# Minibinder mutations against GABA type A receptor-associated protein

The starting design is a 91-residue minibinder that lays two helices against its target, GABA type A receptor-associated protein. All structures and binding effects here are computed, not observed.

Target sequence: MKFVYKEEHPFEKRRSEEKIRKKYPDRVPVIVEKAPKARIGDLDKKKYLVPSDLTVGQFYFLIRKRIHLRAEDALFFFVNNVIPPTSATMGQLYQEHHEEDFFLYIAYSDESVY

Starting design: MLTAEERERFIRELERIRDELEERYNPVDDFEFKMLRYIMREFGGSPEEDRLLDALFEATDGPFRELEGQIDRVDAMLAALEEEAARDALQ

Modelled complex:
């Protein structure tokens, strides 16, 4: 998956997030970006330090509010090109899918295909 | 013009300042998620939930944007200095 955050921030600077993991072990660092083909509102805040026990469904709710989606508007998350279960915790997602720079990367779209 | 030693010291100081700016994000994130969870717990299913969440994000957006701007400026200075150092090392 392609993320602008990786283009704008060199790997050496991104991997410094390891310090934050040690200081806040109950939080997981997450980057959220719009999928390239998505026709949906932009998100101006990309980086989040998310409680490990927050569910994916609860994080959907936060993102919906930040991009001003109406109740009828669709929103899908993609992690490694797969839609995560809404009942999973952000900590579980992070453990399974975080990258070498210690970030979990999530793309969002209005469509169920990345 | 900066000597190589002066440039290295400046790079280290900018990196230290960058770390301090990054640490200032974490209390704002922590505040936002604590308030989000409180609002969802206490006002879930009511019209007040949306209004209170909108107010929360209005309060935190400014601080986040300001910190990002400061970090971007420090990163631009670091990139310029590190490029100069790399060119000098190849001489």
């Amino acid at each position: 998956m392609k993320f602008v955050y990786k283009e704008e921030h060199p790997f050496e600077k991104r991997r410094s997030e390891e310090k934050i993991r040690k200081k806040y072990p109950d939080r997981v660092p997450v980057i959220v970006e719009k999928a390239p083909k998505a026709r949906i509102g932009d998100l101006d805040k990309k980086k989040y330090l998310v409680p490990s026990d927050l569910t994916v469904g609860q994080f959907y709710f936060l993102i919906r509010k930040r991009i001003h989606l109406r109740a009828e508007d669709a929103l899908f998350f993609f992690v490694n090109n797969v839609i995560p279960p809404t009942s999973a915790t952000m900590g579980q997602l992070y453990q399974e899918h975080h990258e070498e720079d210690f970030f979990l990367y999530i793309a969002y779209s209005d469509e169920s295909v990345y | 013009m900066l000597t190589a030693e002066e440039r290295e010291r400046f790079i280290r100081e900018l990196e230290r300042i960058r770390d301090e700016l990054e640490e200032r994000y974490n209390p704002v994130d922590d505040f936002e998620f604590k308030m989000l969870r409180y609002i969802m717990r206490e006002f879930g299913g009511s019209p007040e939930e949306d209004r209170l969440l909108d107010a929360l994000f209005e309060a935190t957006d400014g601080p986040f944007r300001e910190l990002e701007g400061q970090i971007d400026r420090v990163d631009a200075m670091l990139a310029a200095l590190e490029e100069e150092a790399a060119r000098d090392a190849l001489q």

Binder helix 1 sets F33 against a hydrophobic patch formed by target V50, P51, L54, F59 and L62, with L36 and M40 alongside. From helix 2, binder F57 rests on target L62, K65 and R66. Around them, acidic binder residues pair with target lysines and arginines. Each mutant is compared with the template, the best design so far.

## E to D at position 23, L to Y at position 36

The predicted binding call for E to D at position 23 with L to Y at position 36 is a large gain. Binder D23 keeps the salt bridge to target K23. Where leucine met only target L62, Y36 also reaches F61 and hydrogen-bonds to the backbone of Q58 and L62. A ring with a polar tip plausibly suits this site, though neither mutation is tested alone. This mutant becomes the template.

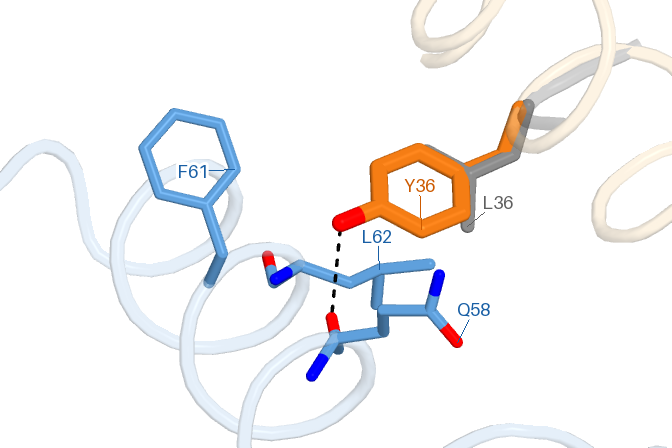
L to Y at position 36 near target Q58, F61 and L62, with the old side chain gray, the new one orange and target residues blue. Dashes in these pictures mark polar contacts in a single prediction; the text goes by what most predictions agree on, which may be fewer bonds.

## D to Q at position 29, F to Y at position 33

If we introduce D to Q at position 29 and F to Y at position 33, we expect much looser binding. Neutral Q29 keeps the hydrogen bond to the target L49 backbone but loses the salt bridge to K45. Binder Y33 gives up target Y48, L54 and F59. Either change could contribute, and neither is kept.

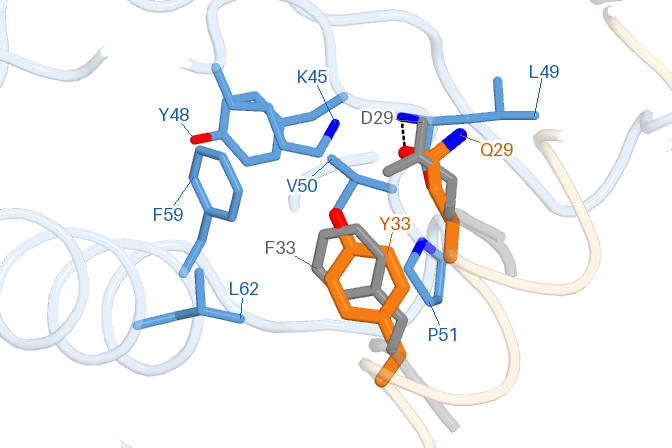
D to Q at position 29 and F to Y at position 33, near target K45, L49 and F59.

## F to Y at position 33, F to V at position 57

Put simply, F to Y at position 33 with F to V at position 57 is predicted to make the binder stick far less tightly. Binder Y33 loses target Y48, L49 and F59, while the smaller V57 no longer reaches target L62. Hydrophobic contact thins on both helices, and the template stands.

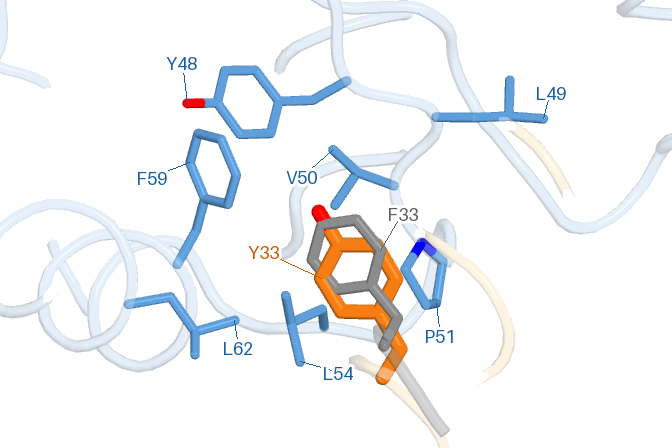
F to Y at position 33, near target Y48, L49 and F59.

## E to I at position 49, F to W at position 64

For the mutant with E to I at position 49 and F to W at position 64, predicted affinity stays about level. Binder I49 drops the glutamate's contacts with target F61 and K65, while W64 touches target D44 as well as K45. The effects may be small or may cancel. Neither mutation is kept.

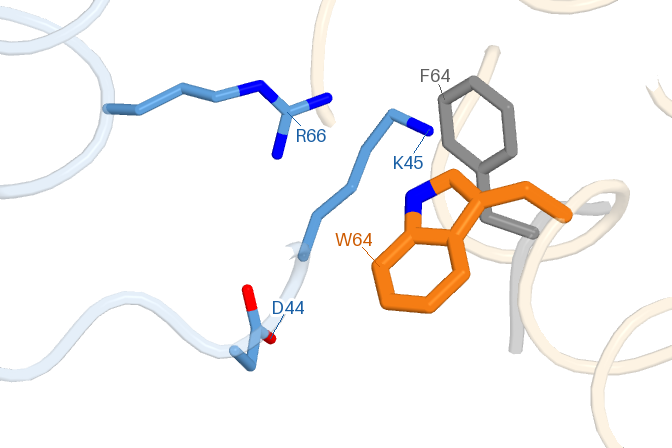
F to W at position 64, near target D44, K45 and R66.

## F to Y at position 33

After F to Y at position 33 alone, the binder shows a loss in computed affinity. The ring still meets target V50, P51, L54 and L62, but leaves Y48, L49 and F59. The added hydroxyl probably fits poorly in this nonpolar pocket, where it gains no hydrogen bond. The template keeps F33.

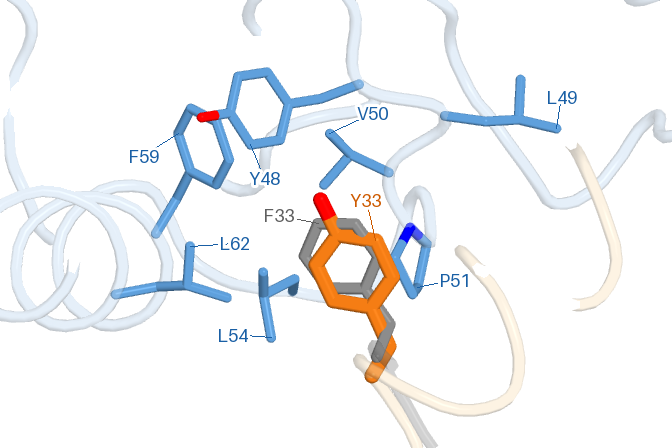
F to Y at position 33, beside target V50, P51, L54 and L62.

## E to D at position 32, F to I at position 57

If E to D at position 32 and F to I at position 57 are introduced, the predicted verdict for binding is impairment. The shorter D32 only grazes target R66, losing the salt bridge, and binder I57 loses target L62. A new salt bridge from binder D54 to target K65 apparently cannot compensate. Both mutations are dropped.

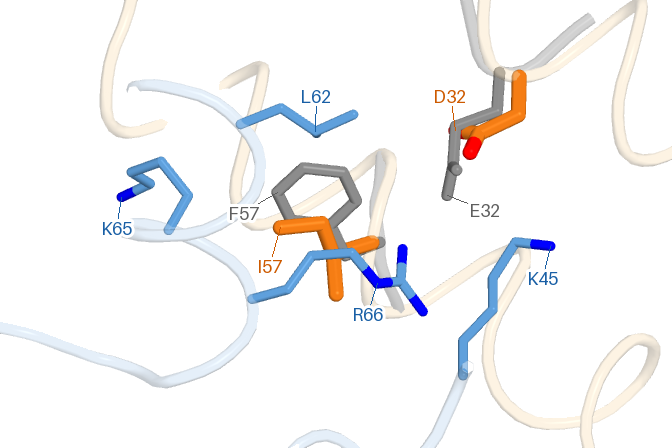
E to D at position 32 and F to I at position 57, near target L62, K65 and R66.

## R to H at position 18, D to P at position 29

The computed call for R to H at position 18 with D to P at position 29 is essentially no change. Binder R18 had only brushed target H9, and H18 makes no lasting contact. P29 still touches target L49 but loses the backbone hydrogen bond and the K45 salt bridge. Binder E32 now pairs with target K45, which may offset this. The template stands.

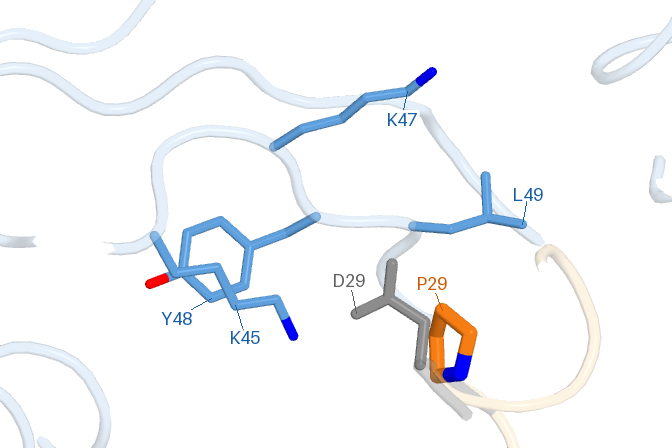
D to P at position 29, near target K45, K47, Y48 and L49.

## D to E at position 75

With D to E at position 75, we expect steady binding. The longer acid trades a faint contact with target K13 for a hydrogen bond to target H9. This peripheral bond seems to be worth little, and the mutation is not kept.

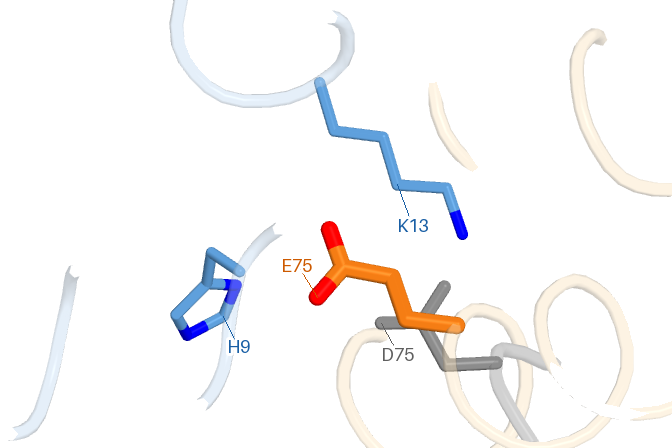
D to E at position 75, near target H9 and K13.

## E to M at position 32

E to M at position 32 is predicted to make the binder stick more tightly. The salt bridge to target R66 gives way to nonpolar contact with target Y48. A flexible hydrophobic chain next to binder F33 may serve this spot better than a charge. This mutant becomes the template.

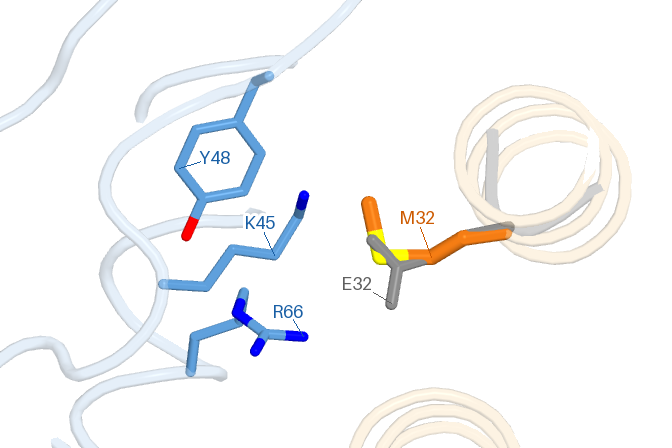
E to M at position 32, near target K45, Y48 and R66.

## M to W at position 32

For M to W at position 32, modelled affinity falls sharply. Tryptophan meets target L62 instead of Y48, while binder D29 loses target Y48 and binder F33 loses target F59. The bulky, rigid ring probably unseats its neighbors, so hydrophobicity alone is not enough. M32 stays.

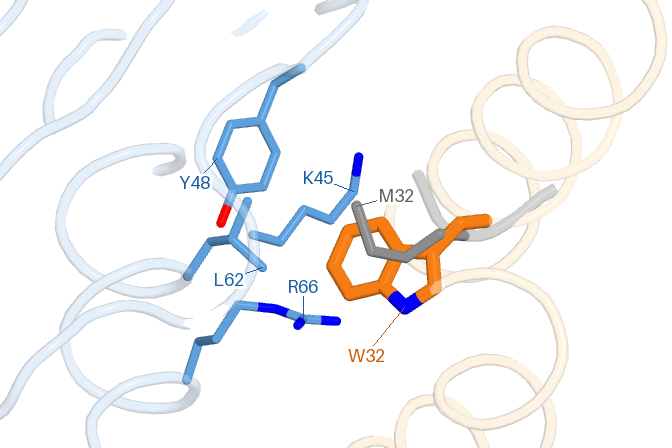
M to W at position 32, near target Y48, L62 and R66.

## D to N at position 23, N to D at position 26

After D to N at position 23 and N to D at position 26, the binder shows a predicted loss in affinity. Neutral N23 loses the salt bridge to target K23. Binder D26 keeps its contacts with target Y24 and L49, but puts a charge against largely nonpolar side chains. Either could be costly, and neither is kept.

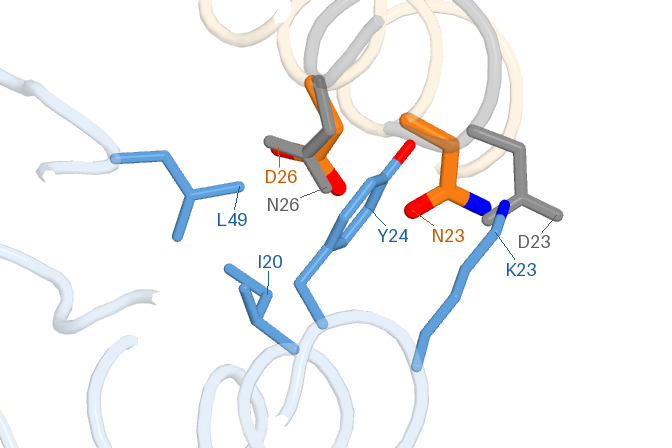
D to N at position 23 and N to D at position 26, near target K23, Y24 and L49.

## F to L at position 33, R to N at position 37

With F to L at position 33 and R to N at position 37, the computed verdict is severe impairment. The mutations remove the pocket-filling ring and the arginine that paired with target D53 and lay against L54. The mutant cannot be placed reliably on the target, so its contacts are unknown. The template stands.

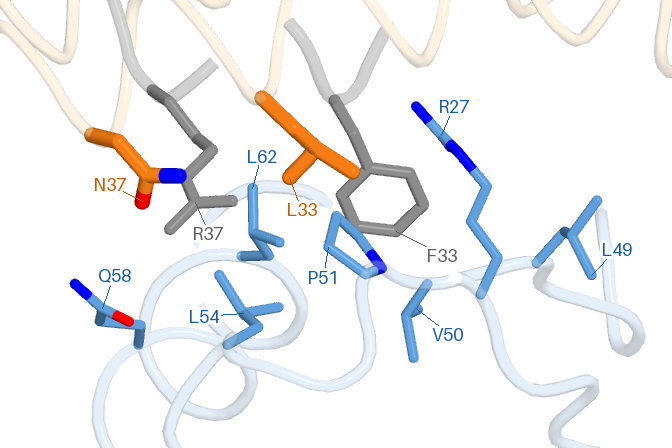
F to L at position 33 and R to N at position 37, near target P51, L54 and L62.

## D to Y at position 50

The predicted call for D to Y at position 50 is about no change. The salt bridge to target K65 is replaced by a glancing contact with target H68. That bridge seems dispensable, perhaps because binder E49 also pairs with the same lysine. The template keeps D50.

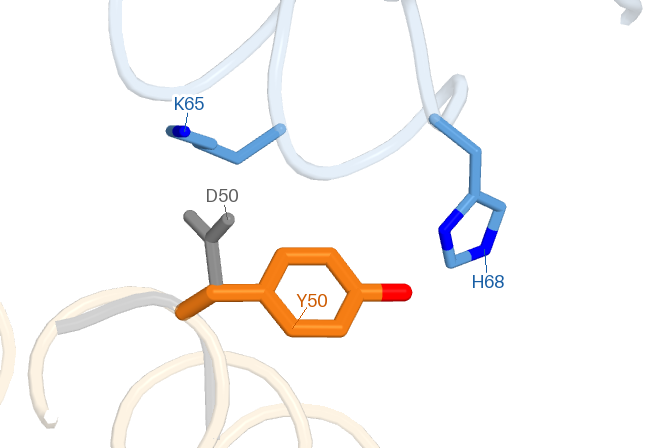
D to Y at position 50, near target K65 and H68.

## D to R at position 29, F to H at position 33

If we introduce D to R at position 29 and F to H at position 33, we expect far looser binding. The binder adopts a different pose. R29 leaves target K45, Y48 and L49 for D53, while H33 hydrogen-bonds to target D53 and retains only L54 of the pocket. Charge reversal and a smaller, polar ring could both destabilize the original fit. Neither is kept.

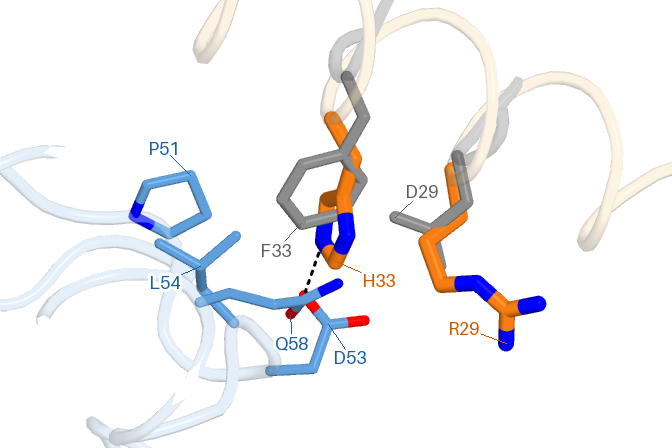
D to R at position 29 and F to H at position 33, near target D53 and L54, with the old binder laid onto the new pose.

## Y to L at position 36, F to L at position 57

Y to L at position 36 with F to L at position 57 is predicted to make the binder stick less tightly. Binder L36 keeps target L62 but loses F61 and the backbone hydrogen bonds. L57 meets target K65 and R66, as phenylalanine does in this template. The contacts point toward position 36, without isolating it. Both aromatic residues stay.

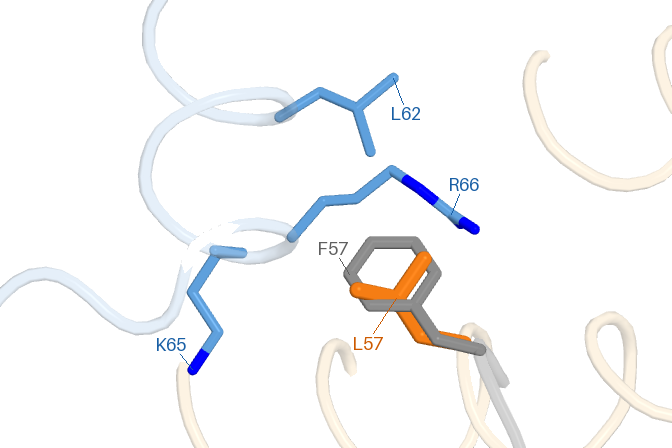
F to L at position 57, near target L62, K65 and R66.

## Y to L at position 25, D to G at position 30

For Y to L at position 25 with D to G at position 30, predicted affinity rises. Binder L25 loses a hydrogen bond to target K45 and only skims K47 and L49, while G30 loses the salt bridge to target R27. These losses do not explain the gain, though new contacts elsewhere may help: binder E22 meets target I20, and binder D54 hydrogen-bonds to target H68. Both mutations are kept.

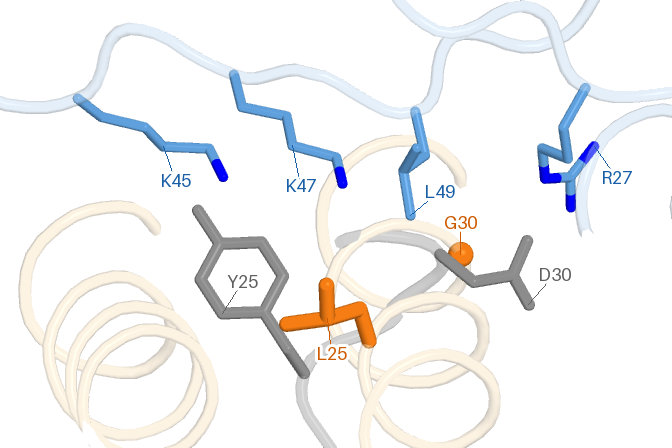
Y to L at position 25 and D to G at position 30, near target R27, K45, K47 and L49.

## The resulting design

The best design carries D23, L25, G30, M32 and Y36. Its modelled interface is confident, and it is predicted to bind far better than the start.

Final sequence: MLTAEERERFIRELERIRDELEDRLNPVDGFMFKMYRYIMREFGGSPEEDRLLDALFEATDGPFRELEGQIDRVDAMLAALEEEAARDALQ

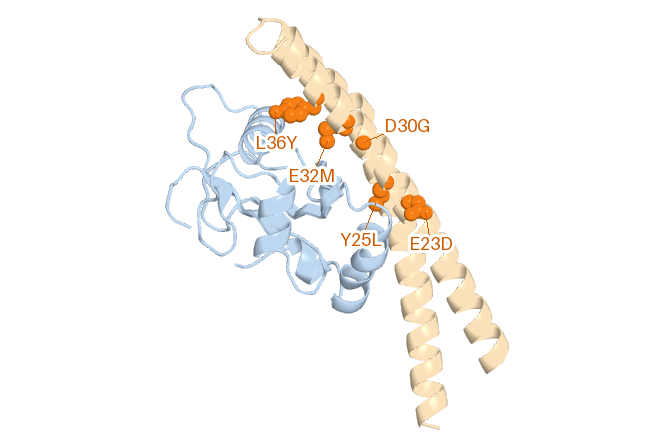
The final complex, with the target pale blue, the binder pale orange and the changed side chains as orange spheres.

## What the predictions favor

The predictions favor phenylalanine at binder position 33, filling the target pocket around L49, L54, F59 and L62. Tyrosine alone weakens predicted binding, and leucine and histidine appear only in much poorer double mutants. Position 32 favors flexible, nonpolar methionine, which meets target L62 in the final model, over glutamate or bulky tryptophan.

Evidence from paired mutations supports tyrosine at binder position 36 for bonding to the target backbone, and phenylalanine rather than an aliphatic residue at 57. It also supports an acid at 23 facing target K23, neutral asparagine at 26, arginine at 37 facing target D53, and L25 together with G30.

Acids complement the target's basic rim, but individual salt bridges can be expendable, as at binder positions 32 and 50. Above all, the predictions argue against adding polarity at position 33 or crowding it from next door.